# Designing a nanobody against a bacterial RNA methyltransferase

Target, a bacterial RNA methyltransferase: MAYDEGLSFRVEEILADTSAFIAKKMFGGIGYLFRGNMTCGVIQNALIVRLSQQDYQTALQKPNTRKFEMTGKEMRGWLLVDPDGTSDDNDLKNWINSALQFSATLPPK

Starting nanobody, numbered sequentially along the chain: QVQLQESGGGLVQAGGSLRLSCAASGSISSFRGMTWYRQAPGKQREWVATMRSDGTTPYASSVEGRFTLSRDNAKNTVYLQMNSLKPEDTAVYYCNLRQRGSSYWGQGTQVTVSS

Modelled complex:
Amino acid sequence: MAYDEGLSFRVEEILADTSAFIAKKMFGGIGYLFRGNMTCGVIQNALIVRLSQQDYQTALQKPNTRKFEMTGKEMRGWLLVDPDGTSDDNDLKNWINSALQFSATLPPK
Amino acid sequence: QVQLQESGGGLVQAGGSLRLSCAASGSISSFRGMTWYRQAPGKQREWVATMRSDGTTPYASSVEGRFTLSRDNAKNTVYLQMNSLKPEDTAVYYCNLRQRGSSYWGQGTQVTVSS
């Protein structure tokens, strides 16, 4: 088990209330696609969310958030949220809803 | 409203066993799953195991093969059988019950494993 499957369960339950999604394992975790666009996921013990550049910059000021990097490079717009930032169900829902709002602005793939 | 009561924690020597219970009371309209987490002092909360309503029961790699979930539907209770306990299993263990639209946390039960 490479990632927190309790968190992924909670994320999947929240996503199931909004619309169809596709789950794909990737990057040592699991990702959730909305209309073909990667929207959020779980990496190790953290939630990952894709946000607009503006919301990303604002979100980095919040506690329990950090940048996501691949191969040493910052993936701008992709935010990690550590467990203390996702333990409250309303906080988790708010992060997922923010990611869905951004994903809804993207063309379907 | 759902209330959760964890029990079964205590002090045990390494290699020993404990069984934790998470008993749910109140109006449980649609059981979706129950998850055990643990938190040791100075550490972030760590996922332990999940029992989903679809019958799947994933475990964290640190406990797989040693911990087993089971459920007594008549009592609305989920159990965590913990065998071959190690000092690194020392933590407060919390249960989270998910039903449609919401989840609930218990107040936790302390498990202390001495060497």
């Amino acid at each position: 088990m490479a990632y927190d499957e309790g968190l992924s369960f909670r994320v999947e339950e929240i996503l199931a209330d909004t619309s169809a999604f596709i789950a794909k394992k990737m990057f040592g975790g699991i990702g959730y696609l909305f209309r073909g666009n990667m929207t959020c996921g779980v990496i190790q013990n953290a939630l990952i969310v894709r946000l607009s550049q503006q919301d990303y910059q604002t979100a980095l000021q919040k506690p329990n958030t950090r940048k996501f990097e691949m191969t040493g490079k910052e993936m701008r717009g992709w935010l990690l949220v550590d467990p203390d930032g996702t333990s409250d169900d309303n906080d988790l829902k708010n992060w997922i809803n923010s990611a869905l709002q951004f994903s809804a602005t993207l063309p379907p793939k | 409203q759902v209330q959760l009561q964890e029990s079964g924690g205590g002090l045990v020597q390494a290699g020993g066993s404990l069984r934790l219970s998470c008993a749910a009371s109140g109006s449980i309209s649609s059981f979706r799953g129950m998850t055990w987490y643990r938190q040791a002092p100075g550490k972030q909360r760590e996922w332990v195991a999940t029992m989903r309503s679809d019958g799947t029961t994933p475990y964290a790699s640190s406990v797989e093969g040693r911990f087993t979930l089971s459920r007594d539907n008549a009592k609305n209770t989920v159990y965590l059988q913990m065998n071959s306990l190690k000092p690194e299993d020392t933590a407060v263990y919390y249960c989270n019950l998910r039903q449609r639209g919401s989840s609930y946390w218990g107040q936790g039960t302390q498990v202390t494993v001495s060497s």

All structures here were computed, and each outcome came from comparing predicted interfaces rather than from measurement.

## The CDR3 and CDR2 loops

The first step, S102N in CDR3, was predicted to weaken binding. Ser102 had only grazed the target's Asp89, and asparagine found no steady partner. Elsewhere the binder's Gln44 gained a hydrogen bond to the target's Asp84, while the binder's Tyr37, Gly101 and Trp105 lost theirs to the target's Leu7, Lys93 and Ser87, respectively.

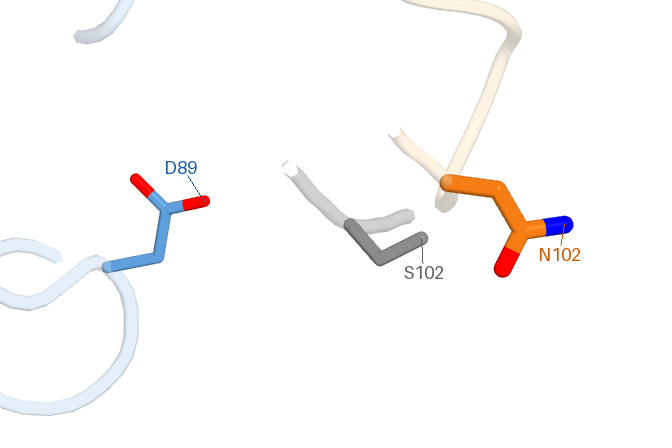
S102N beside the target's Asp89, with the old side chain in gray, the new one in orange and target residues in blue. In every panel, a dashed line is a polar contact in that particular model; the discussion ignores those that don't recur across predictions.

S102R, also made on the starting design, was expected to give a much weaker binder. Arginine might have paired with the target's Asp89, but it made no lasting contact. The binder's Arg98 gained a salt bridge to the target's Glu13, but Arg100 lost its bridge to the target's Asp17 and Thr50 came off the target's Phe9. Both larger side chains at 102 seemed to disturb the interface without adding a contact of their own.

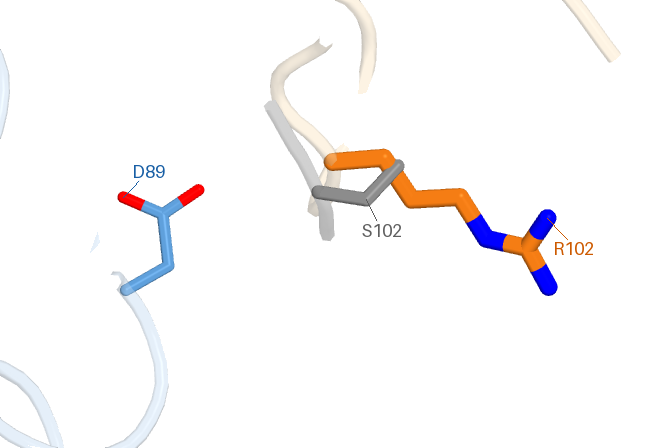
S102R with the target's Asp89.

With R52E in CDR2, the nanobody was far less likely to bind, by the model. Arg52 had rested on the target's Phe9 and formed a salt bridge with its Glu12. The variant could not be placed reliably, plausibly because glutamate turned that attraction into repulsion.

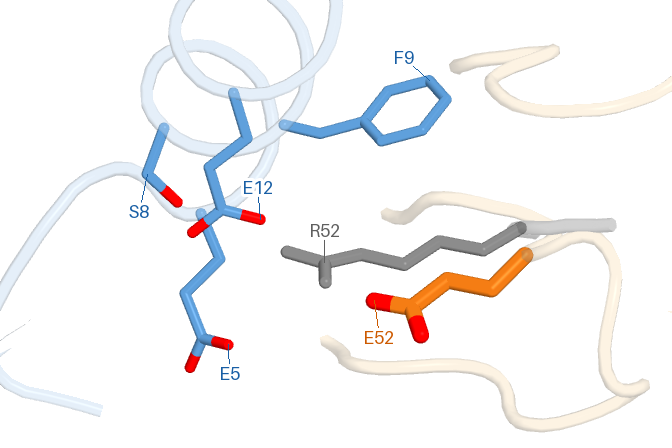
R52E laid onto the earlier design's pose, with the target's Glu5, Ser8, Phe9 and Glu12.

P58L was predicted to be very harmful. The binder's Pro58 had packed against Glu5 in a target helix, and with leucine there the model settled on no convincing arrangement. The longer, branched side chain may have been too bulky for the spot.

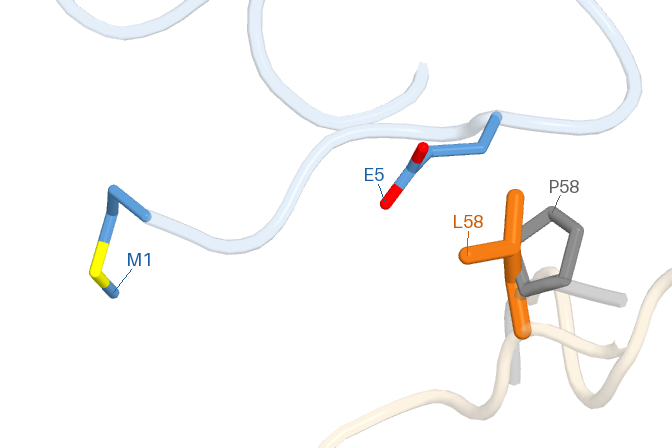
P58L with the target's Met1 and Glu5.

Next door, Y59F was predicted to bind more weakly. Neither ring touched the target steadily, so local contacts did not explain the cost of removing the hydroxyl. Farther away, the binder's Tyr37, Gly101 and Trp105 lost the same hydrogen bonds as with S102N.

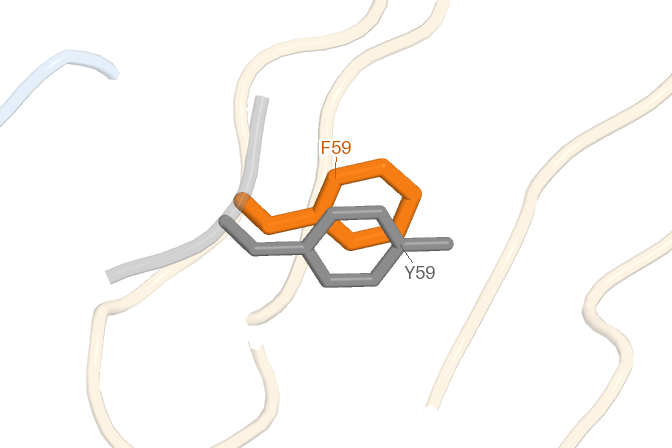
Y59F, with no target residue close enough to be drawn.

Y59W+R98E+S103Y was expected to be a far weaker binder, and it yielded no trustworthy complex. The binder's Arg98 had lain against the target's Phe9 and Glu13 and formed a salt bridge with Asp89, to which the binder's Ser103 was hydrogen-bonded. A new negative charge among those acids was a reasonable suspect, but the replacements could not be judged separately.

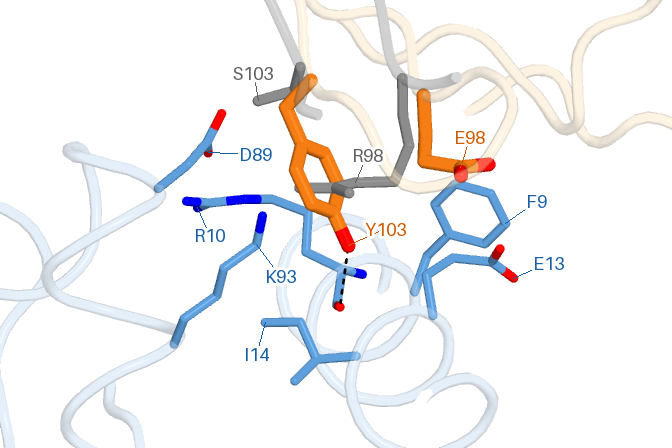
R98E and S103Y with the target's Phe9, Arg10, Glu13, Ile14, Asp89 and Lys93.

M34V+R52K+S103N was predicted to bind more tightly and became the best design so far. In the binder, Lys52 kept the packing on the target's Phe9 without the salt bridge to Glu12, Asn103 preserved the hydrogen bond to the target's Asp89, and position 34 stayed out of steady contact. The binder's Gln44 also gained packing on the target's Asp84. No single replacement could be credited. The hydrogen bonds lost with S102N and Y59F disappeared here too, so their loss alone was a poor explanation for those earlier results.

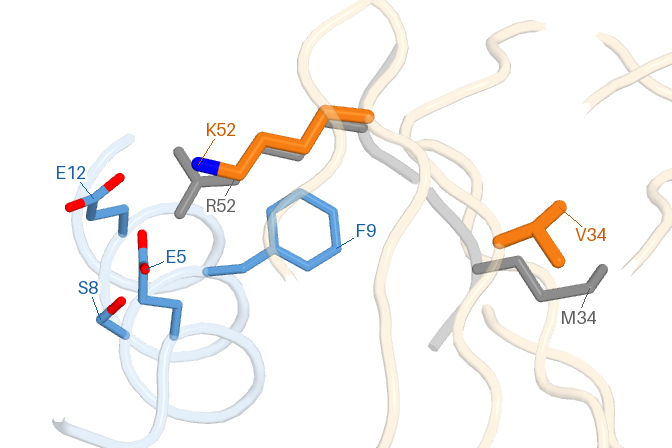
R52K and M34V with the target's Glu5, Ser8, Phe9 and Glu12.

## Around the target's Glu5, Gly6 and Phe9

Added to that design, P58A was predicted to be helpful and was kept. Alanine still packed on the target's Glu5, but the nanobody shifted. Its Arg32 reached the target's Phe9, its Thr35 met Gly6 and its Tyr37 hydrogen-bonded to Asp4, while its Gln44 left Asp84 and its Trp47 left Gly6. Set beside the leucine result, this suggested that a small side chain at 58 let the binder seat better against the helix.

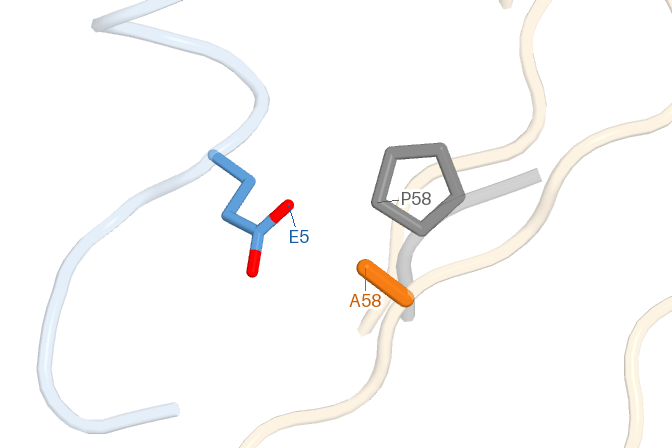
P58A with the target's Glu5.

G33A in CDR1 made the nanobody more likely to bind, by the model, and was also carried forward. Glycine had hardly reached the target's Phe9, whereas the added methyl group packed against it, probably filling a small hydrophobic gap. The binder's Thr50 and Asn103 also gained packing on the target's Glu5 and Arg10, respectively.

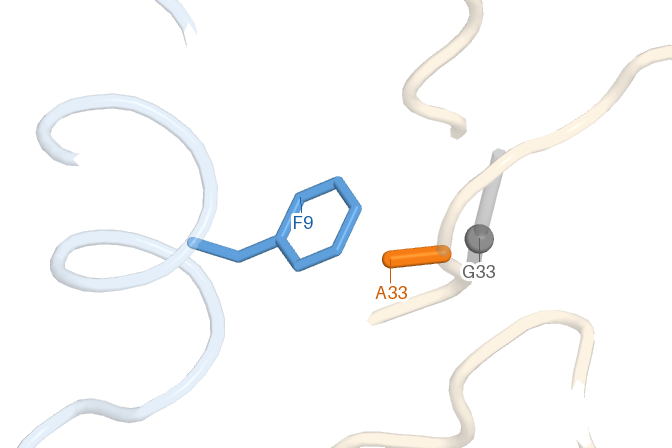
G33A with the target's Phe9.

R32F+Y59M+N103D was predicted to bind much more weakly than the best design so far. No dependable pose emerged. The binder's Arg32 had combined packing on the target's Phe9 with a salt bridge to Glu13, which phenylalanine could not form. Asn103 had touched the target's Arg10, Ser87 and Asp89, while Tyr59 had only brushed its Ala2. The damage could not be assigned to one replacement.

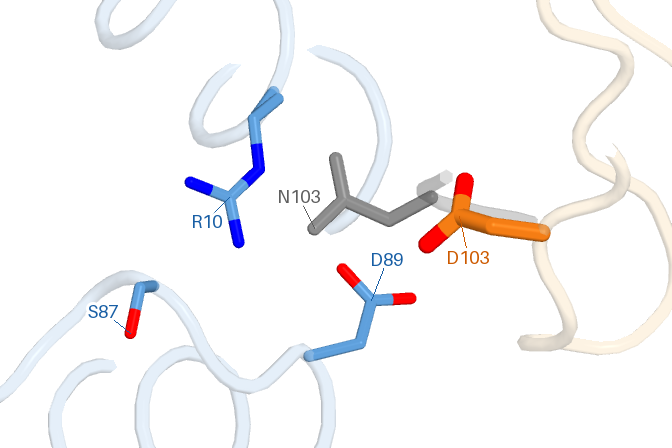
N103D with the target's Arg10, Ser87 and Asp89.

A33F was expected to make a much weaker binder. The ring reached the target's Gly6 and Arg10 as well as Phe9, but it appeared to displace its neighbors. The binder's Arg32 lost Phe9, its Trp47 lost the target's Ala2, and its Thr50 moved from Glu5 to Phe9. The space seemed to suit a methyl group and to be overfilled by a ring.

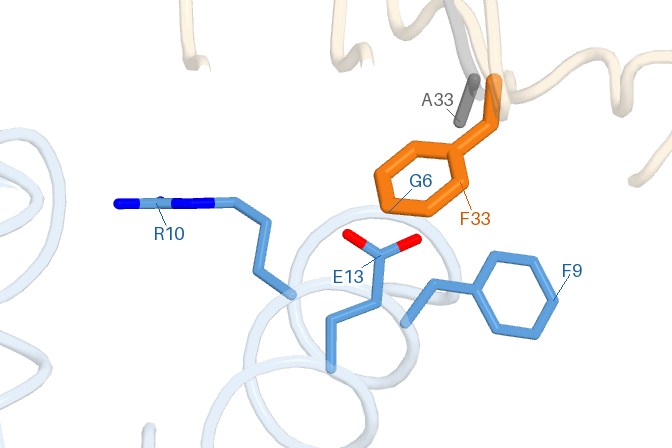
A33F with the target's Gly6, Phe9, Arg10 and Glu13.

## Around the target's Arg10 and Asp89

The model rated R98D far less likely to bind and could not position it with confidence. The binder's Arg98 had packed on the target's Phe9 and Arg10 and formed salt bridges with Glu13 and Asp89. Aspartate might have attracted Arg10, but repulsion from the acids and the loss of packing probably outweighed that.

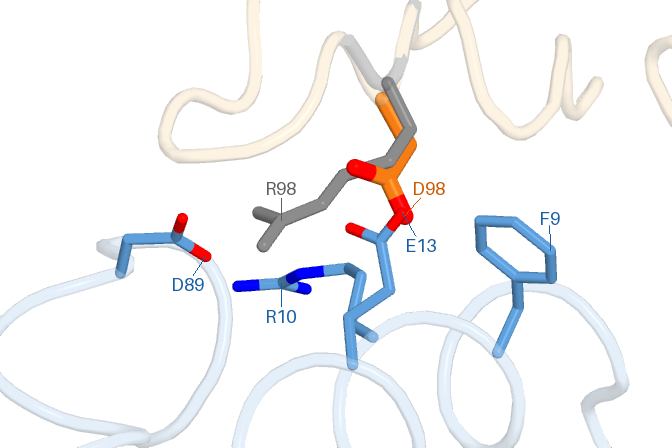
R98D laid onto the earlier design's pose, with the target's Phe9, Arg10, Glu13 and Asp89.

For T35I, the prediction was much weaker binding. Isoleucine kept threonine's contact with the target's Gly6 and extended to Arg10. However, the binder's Tyr37 came away from the target's Asp4 and the binder's Arg45 lost its salt bridge to Asp84, although its Gln44 gained contacts with the target's Pro83 and Asp84. A glycine lets a partner approach a helix closely, and the extra bulk may have spoiled that fit.

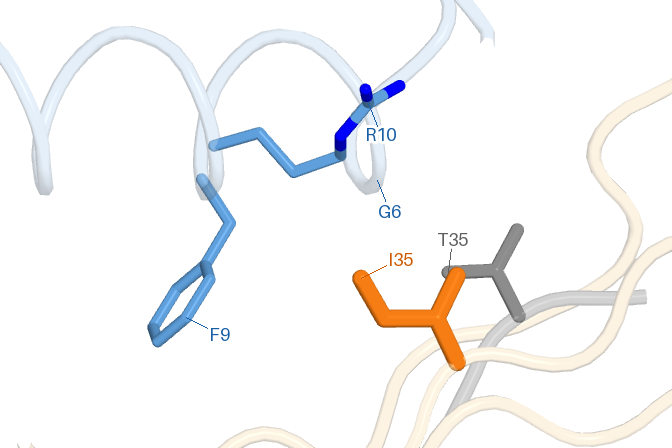
T35I with the target's Gly6, Phe9 and Arg10.

T35I+S102N+N103Y was predicted to be very harmful. The binder's Ile35 again reached the target's Arg10, and Asn102 had no steady partner. Tyr103 packed on the target's Asp89 but gave up asparagine's contacts with Arg10 and the Ser87 backbone. The binder's framework contacts rearranged too, again losing the salt bridge to the target's Asp84. Since T35I and S102N had each been unfavorable alone, the tyrosine's share remained unclear.

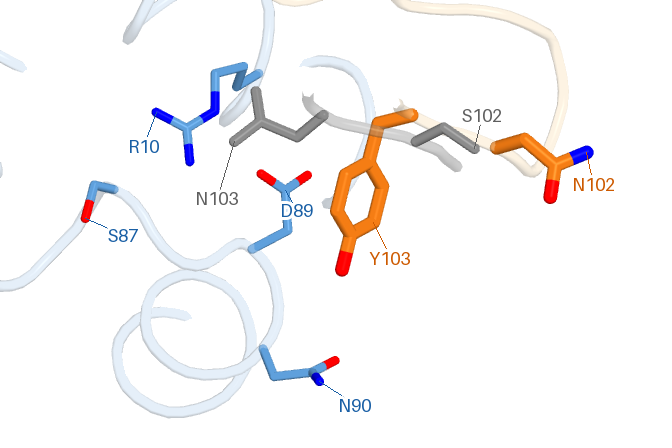
N103Y and S102N with the target's Arg10, Ser87, Asp89 and Asn90.

On its own, N103D was predicted to bind more weakly. Aspartate gained a salt bridge to the target's Arg10, but sat close to the like charge of Asp89 and lost the hydrogen bond to the Ser87 backbone. A neutral amide, able to donate a hydrogen bond, seemed better suited to this mixed patch.

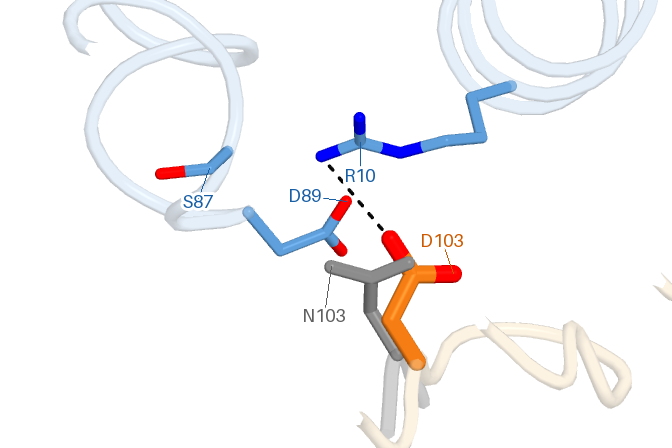
N103D with the target's Arg10, Ser87 and Asp89.

R98H was predicted to be harmless, leaving binding about the same, and Arg98 was retained. Histidine still packed on the target's Phe9 and Arg10 and traded the salt bridges for a hydrogen bond to Glu13. The binder's Trp47 and Asn103 lost packing on the target's Ala2 and Arg10, respectively. Relief of the repulsion from Arg10 may have offset these losses, and a full positive charge at 98 appeared dispensable.

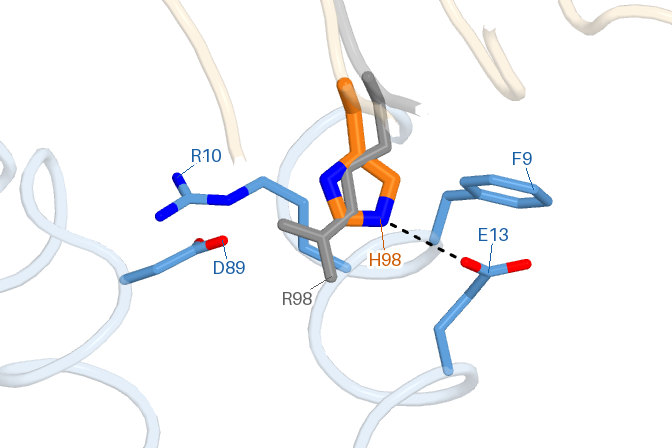
R98H with the target's Phe9, Arg10, Glu13 and Asp89.

R98D+R100N+G101H was expected to be a far weaker binder and produced no credible pose. Besides placing an acid at 98, it removed the charge with which the binder's Arg100 had paired with the target's Asp17, and added bulk where Gly101 had skimmed the target's Glu13 and Asp89. R98D alone had already been very unfavorable, so little could be learned about the other replacements.

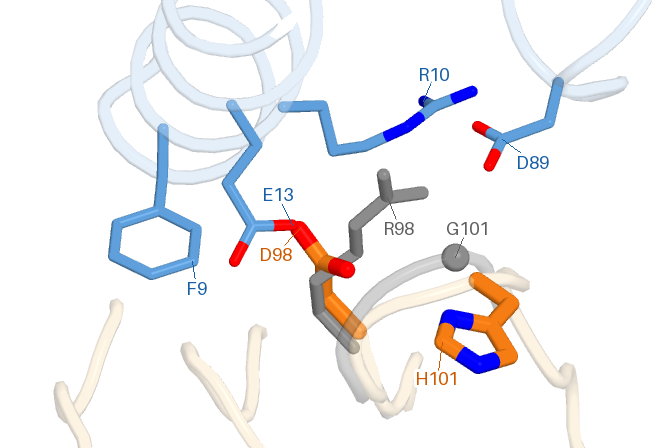
R98D and G101H laid onto the earlier design's pose, with the target's Phe9, Arg10, Glu13 and Asp89.

## What this target wants from a binder

The best design overall carried G33A+M34V+R52K+P58A+S103N. It had a confidently modelled interface and was predicted to bind much more tightly than the starting nanobody.

Final sequence: QVQLQESGGGLVQAGGSLRLSCAASGSISSFRAVTWYRQAPGKQREWVATMKSDGTTAYASSVEGRFTLSRDNAKNTVYLQMNSLKPEDTAVYYCNLRQRGSNYWGQGTQVTVSS

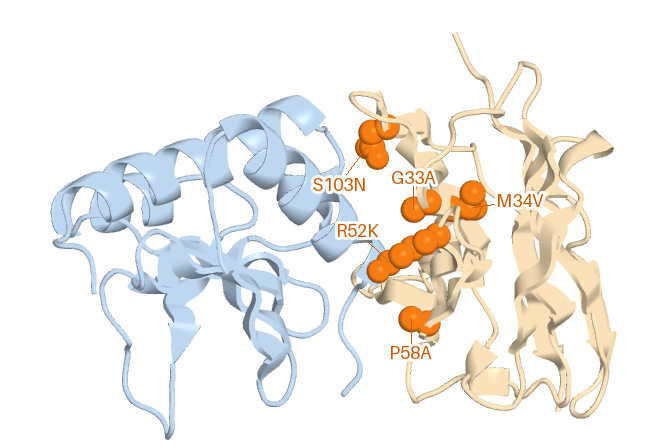
The whole final complex, with the target in pale blue, the binder in pale orange and the side chains that differ from the start as orange spheres.

The predictions favored a close fit against the target helix running from Glu5 to Asp17, with small binder side chains facing it: Ala33 on Phe9, Thr35 on Gly6 and Ala58 on Glu5. Larger residues at these positions were strongly disfavored, even when they touched more of the target.

Around that core, the favored design packed the binder's Arg32, Lys52 and Arg98 on the target's Phe9, with Arg32 pairing with Glu13, Arg98 with Glu13 and Asp89, and Arg100 with Asp17. Histidine served about as well at 98. Position 103 suited a neutral hydrogen-bonding side chain. The binder's framework completed the interface, with Tyr37 and Trp47 on the target's N-terminal residues, Arg45 on Pro83 and Asp84, and Trp105 on Ser87, though none of these was varied.

The predictions argued against acids at binder positions 52, 98 and 103, all of which faced target carboxylates. They also favored leaving the binder's Ser102 and Tyr59 in place, despite how little either touched the target.